# Side-chain substitutions in a minibinder for a bacterial YdhG-like protein

The target is a bacterial YdhG-like domain-containing protein.

Target sequence: MKNSMDKPETITEYIAQFPPEIQDRLAAIRNLIRELVPEAVEVISYEMAALKYRKKILVYFAAFKNHIGYYATPHTNSAFGEELLHYKVGKGSIQFPHNEPLPLELIARLTLFKANLIDVKVNTEKTLTKSNSLKSIDSNP

Starting binder: MSFIERIFKAARKLPKKFKKPRKKLRVIERRYKKSGGNVRKVRRPLLRVLLTENFPKYLRKLLKAQ

Predicted structure:
Amino acid sequence: MKNSMDKPETITEYIAQFPPEIQDRLAAIRNLIRELVPEAVEVISYEMAALKYRKKILVYFAAFKNHIGYYATPHTNSAFGEELLHYKVGKGSIQFPHNEPLPLELIARLTLFKANLIDVKVNTEKTLTKSNSLKSIDSNP
Amino acid sequence: MSFIERIFKAARKLPKKFKKPRKKLRVIERRYKKSGGNVRKVRRPLLRVLLTENFPKYLRKLLKAQ
Repeated sequence: MKNSMDKPETITEYIAQFPPEIQDRLAAIRNLIRELVPEAVEVISYEMAALKYRKKILVYFAAFKNHIGYYATPHTNSAFGEELLHYKVGKGSIQFPHNEPLPLELIARLTLFKANLIDVKVNTEKTLTKSNSLKSIDSNP
Repeated sequence: MSFIERIFKAARKLPKKFKKPRKKLRVIERRYKKSGGNVRKVRRPLLRVLLTENFPKYLRKLLKAQ
């Protein structure tokens, strides 16, 4: 019998430590992210469930007493500003209360937006790497 | 039904004022099906449609009604 796991090593283990209704909410988020970004790799980071896409953190999520915490970046939160007015938000965090249905459509758009930011960043890094290999010091990017 | 398939289903119920995003979603759906359900082939154009101003509010209502 598992009483608790102080440090889960997988998202499955992380989810298993919660009551069934919270497990269902965490699984819904996990499954949605896996559908939208199937190449993402699951990890535990900062003791939260997380997924990595193209070697960068895509999102973190975790259950707390009264809400799910969903974490992307401050840029994502700024881009969705008006849609987030209903929720408590930090720089890159959003709280989804347990006493409300999960806004899976919004979470999907937040997740896709972050995945696109990662794609843009990775593609920009590839472009800069090619420029730097020509050793152009005076180039203006 | 997957989230992406729910979007395509909702798109068929869009009113005529959303003709452009509806047409874009139908093109995306055909590509998705042709690829055997490969979301990677359609993820960027899907995001672009989902971020079109005014459209996400209405699409969200249709998705909730399902």

All structures and outcomes here are computed from predicted interfaces, not measured.

## 1. R44K/E53K

With R44K/E53K in the binder, the modelled interface improves. Position 44, on helix 3, only grazes target N116 as either arginine or lysine, and loop position 53 makes no lasting target contact before or after. The contacts don't explain the gain, and neither substitution can be credited alone. Both carry forward into the new parent.

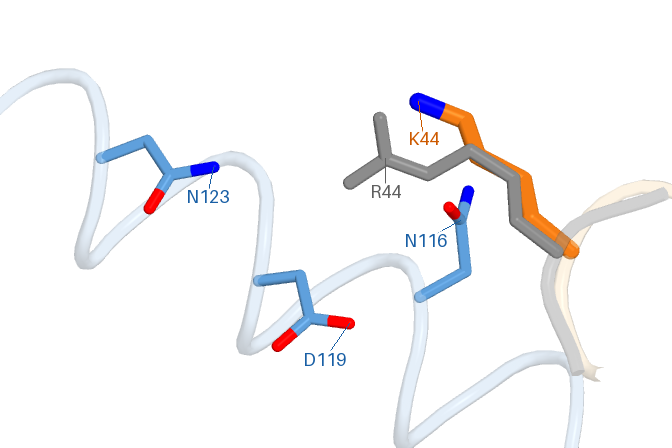
R44K near target N116, D119 and N123, with the old side chain gray, the new one orange and target residues blue. Each close-up shows one of several predicted models, with close polar atoms joined by dashes; the text counts only contacts that most of the models share.

## 2. V39F/R43W

V39F/R43W is predicted to weaken binding greatly, and the model cannot place the binder reliably. In the parent, V39 on helix 3 rests against target L36 and P38. A turn later, R43 forms a salt bridge with target E39, hydrogen-bonds to the target's L36 backbone and Y53, and leans on its L112. Tryptophan cannot reproduce that charged network, and phenylalanine may crowd the valine's site. The parent stays.

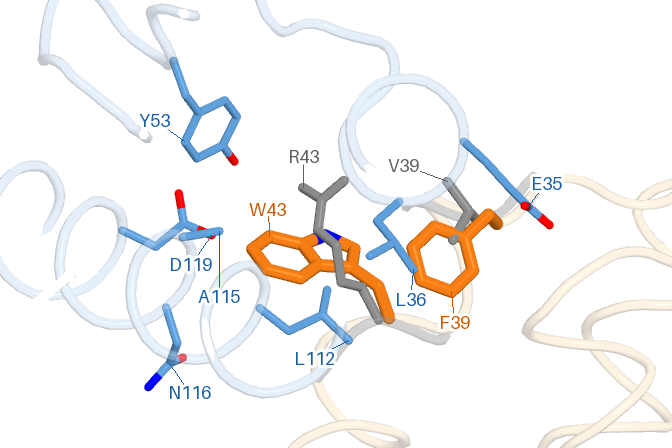
V39F and R43W, with target residues including E35, L36, Y53 and L112.

## 3. R43M/L47Y

The modelled interface deteriorates sharply with R43M/L47Y, leaving no dependable placement. Methionine keeps some of arginine's reach but lacks its charge and hydrogen-bond donors. Binder L47, also on helix 3, normally nestles against target L112, F113 and N116, where tyrosine adds bulk. Losing the arginine's polar contacts is a plausible cause, though the pair cannot be separated. Neither is kept.

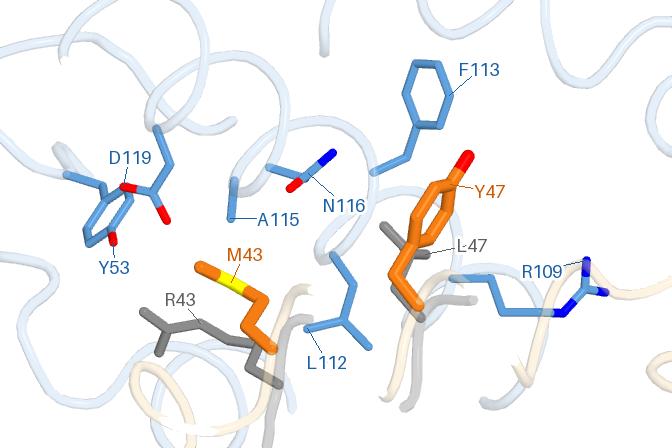
R43M and L47Y, with target residues including Y53, L112, F113 and N116.

## 4. L51M

L51M is predicted to strengthen binding. The leucine, on binder helix 3, touches target F80; methionine keeps that contact and also reaches target R109. A longer, unbranched side chain probably suits this spot because it can lie against both the aromatic ring and the arginine's hydrocarbon stem. M51 joins K44 and K53 in the parent.

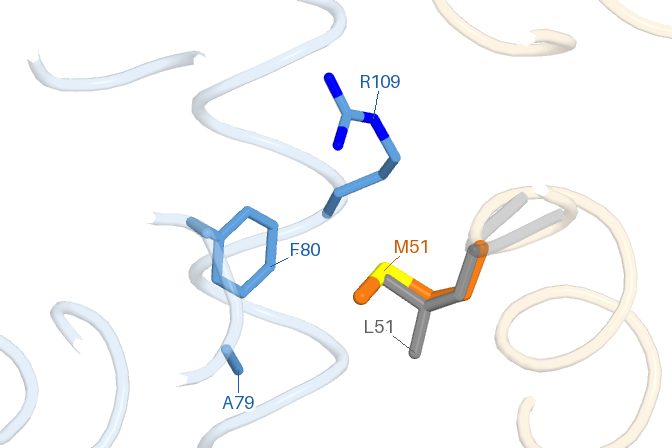
L51M beside target A79, F80 and R109.

## 5. L47E/M51I

By the model, L47E/M51I is far less likely to bind, and its position on the target is uncertain. Glutamate brings a charge to the binder position facing target L112 and F113, where shedding water would be costly. Isoleucine, shorter and branched near the backbone, may miss methionine's contact with target R109. Either could contribute, and both are dropped.

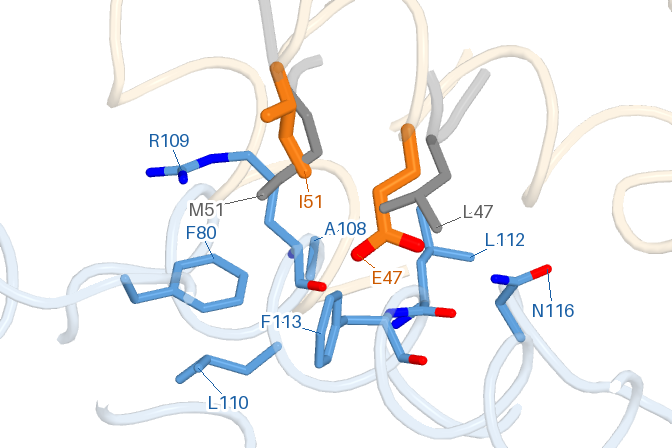
L47E/M51I laid onto the earlier design's pose, with target residues including F80, R109, L112 and F113.

## 6. R40Y/L47Y

R40Y/L47Y makes the modelled interface deteriorate. Binder R40, on helix 3, lies along target E39 and forms a salt bridge with it, whereas tyrosine merely brushes that glutamate. Binder Y47 still meets target L112, F113 and N116, so the ring can be accommodated, which points toward R43M as the main trouble in step 3. Here the visible loss is at position 40, but a poorer fit at 47 may share the blame. The parent is retained.

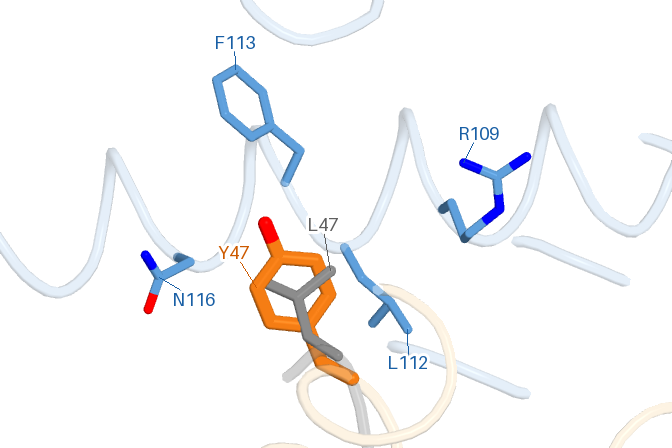
L47Y against target R109, L112, F113 and N116.

## 7. L63K

Predicted binding weakens with L63K. The leucine on binder helix 4 sits against target E105, and lysine replaces that contact with a salt bridge. Meanwhile, binder R60 loses its own bridge to the same glutamate. The lysine seems to compete for a partner already engaged while giving up leucine's packing, so L63 stays.

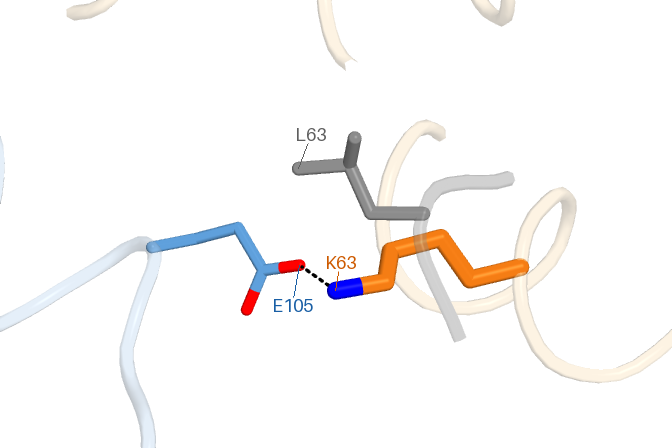
L63K next to target E105.

## 8. P21A

P21A leaves the modelled interface essentially unchanged. Alanine generally suits a helix better than proline, but this position on binder helix 2 has no persistent target contact with either residue. The substitution is not adopted.

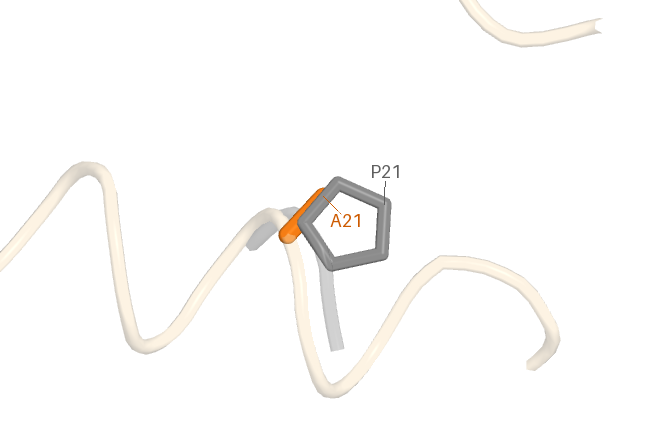
P21A, with no target residue close enough to draw.

## 9. F3Y/R31I

The model finds F3Y/R31I about as likely to bind as the parent. On binder helix 1, tyrosine fits against target L32, E105 and A108 as phenylalanine does, and the backbone hydrogen bond to target E35 persists. The added hydroxyl finds no evident partner. Binder position 31, on helix 2, makes no steady contact either way. Neither substitution carries forward.

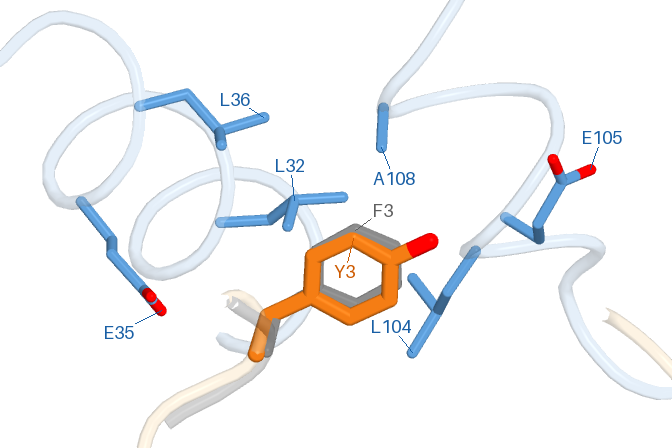
F3Y among target L32, E35, L36, L104, E105 and A108.

## 10. R43F/M51Q

R43F/M51Q brings a large deterioration in the modelled interface, with no trustworthy docking. Phenylalanine might cover target L112, but it cannot make arginine's bonds to target E39, Y53 and the L36 backbone. Glutamine has roughly methionine's length but offers a polar amide to target F80. Both changes could hurt, and the parent stands.

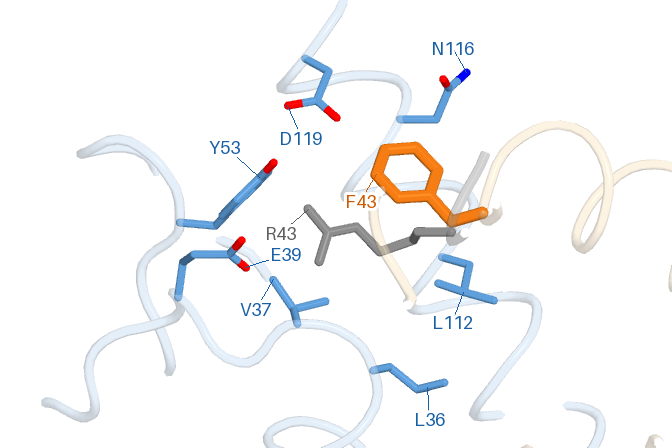
R43F, with target residues including L36, E39, Y53 and L112.

## 11. L46I

L46I is less likely to bind, by the model. The leucine on binder helix 3 makes only a glancing contact with target L112, which isoleucine loses. Farther away, binder I4 stops resting against target E35. Branching next to the backbone may shift how the binder's helices sit together, a possible reason why so peripheral a position matters. L46 is retained.

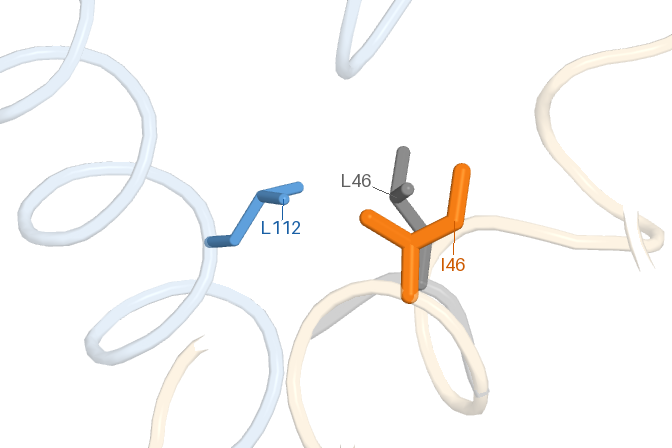
L46I near target L112.

## 12. P56A

Predicted binding stays about level with P56A. The proline on binder helix 4 presses against target R109, while the smaller alanine only skims target R109 and E105. Binder R60 also loses its salt bridges to target E83 and E105. The contacts don't explain why this costs so little, but they suggest these bridges are dispensable and that lost leucine packing may matter more in step 7. The parent keeps P56.

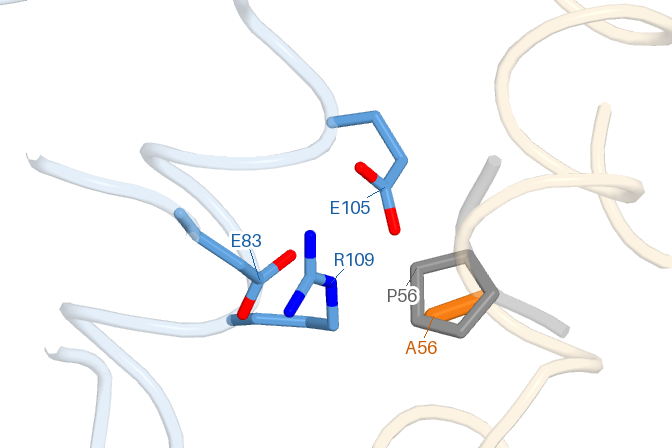
P56A with target E83, E105 and R109.

## 13. V39M/L59T

V39M/L59T makes little difference to the modelled interface. Methionine at binder position 39 keeps valine's contacts with target L36 and P38 and extends to target E35. Binder L46 settles against target L112, but binder I4 loses its packing with target E35 and L36, so gains and losses may cancel. Position 59, on binder helix 4, stays at the fringe of target E105. Neither substitution is taken up.

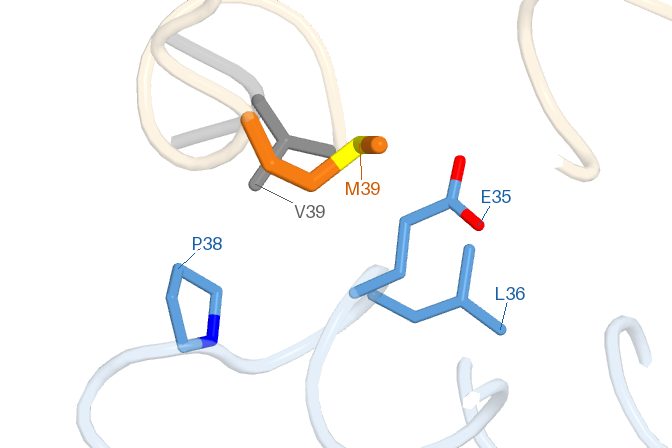
V39M beside target E35, L36 and P38.

## 14. R43E/L46W

For R43E/L46W, predicted binding is much weaker, and the model settles on no reliable arrangement. Glutamate reverses the binder's charge opposite target E39, presumably turning attraction into repulsion. Tryptophan adds a large ring at binder position 46, near target L112, where even isoleucine is unfavorable. The two effects cannot be disentangled, and the parent remains.

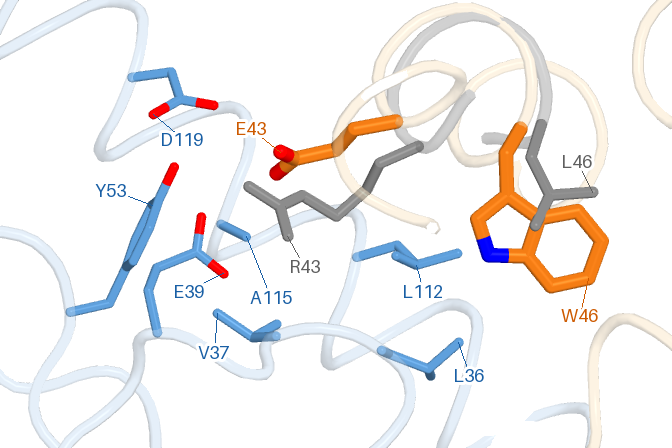
R43E/L46W laid onto the earlier design's pose, with target residues including L36, E39, Y53 and L112.

## 15. S2N/R40K

With S2N/R40K, the modelled interface neither improves nor deteriorates appreciably. In the binder's N-terminal loop, asparagine trades serine's hydrogen bond to target E35 for simple contact. Binder K40 still lies along target E39 but lacks the salt bridge. Neither polar bond appears essential, so the decline in step 6 may owe more to lost packing at position 40 or to L47Y. The pair is not kept.

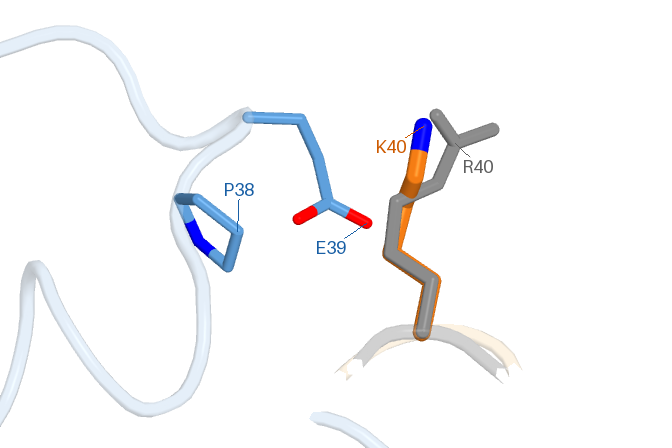
R40K alongside target P38 and E39.

## 16. R31I

R31I alone leaves predicted binding much the same. Neither side chain on binder helix 2 holds a contact with the target. This also suggests that F3Y is roughly neutral in step 9, with no hidden compensation between the two substitutions. The parent is unchanged.

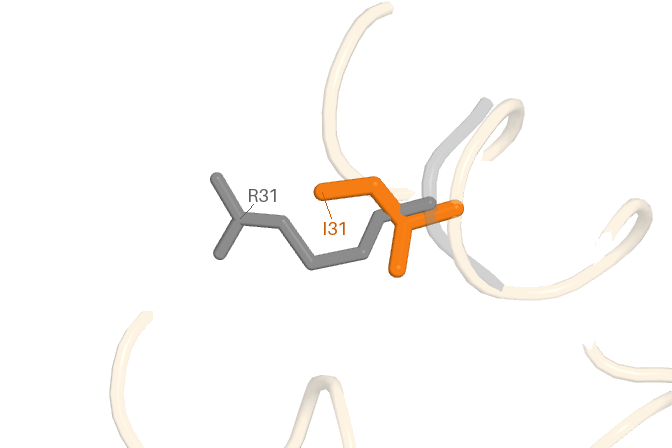
R31I, with no target residue near enough to be shown.

## What the predictions favor

The best design is the parent from step 4, carrying R44K/L51M/E53K. Its modelled interface is much improved over the start and is predicted with confidence.

Final binder: MSFIERIFKAARKLPKKFKKPRKKLRVIERRYKKSGGNVRKVRKPLLRVLMTKNFPKYLRKLLKAQ

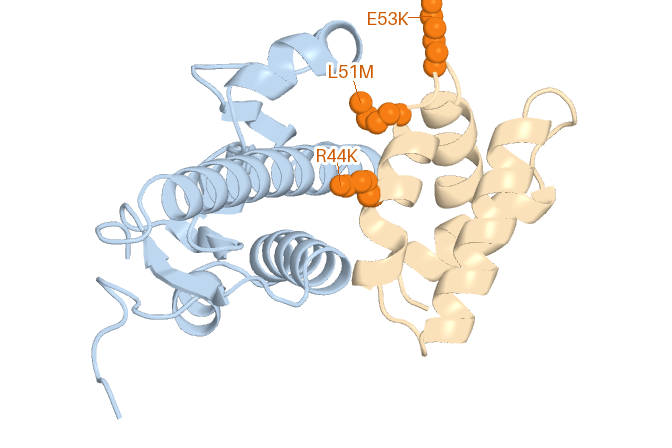
The final complex, with the target pale blue, the binder pale orange and side chains that differ from the start as orange spheres.

The predictions favor arginine at binder position 43, linking target E39, Y53 and the L36 backbone. Every variant replacing it fares far worse, although each carries a second substitution. Along the same helix, they favor leucine at 47 against target L112 and F113, and a long, flexible hydrophobe at 51, where methionine spans target F80 and R109. Binder L50 also meets target R109 but is untested. The lysines at 44 and 53 help as a pair, for no clear structural reason.

Around this core, the model accepts phenylalanine or tyrosine at binder position 3 against target L32 and A108, valine or methionine at 39, and arginine or lysine at 40. Binder I4 covers target E35 and L36, and leucine is preferred at binder positions 46 and 63.

The predictions argue against removing the binder's R43, placing charge against the target's L112/F113 patch, or exchanging leucine packing for a salt bridge to target E105. Substitutions at binder positions 21 and 31, away from the interface, bring no predicted gain.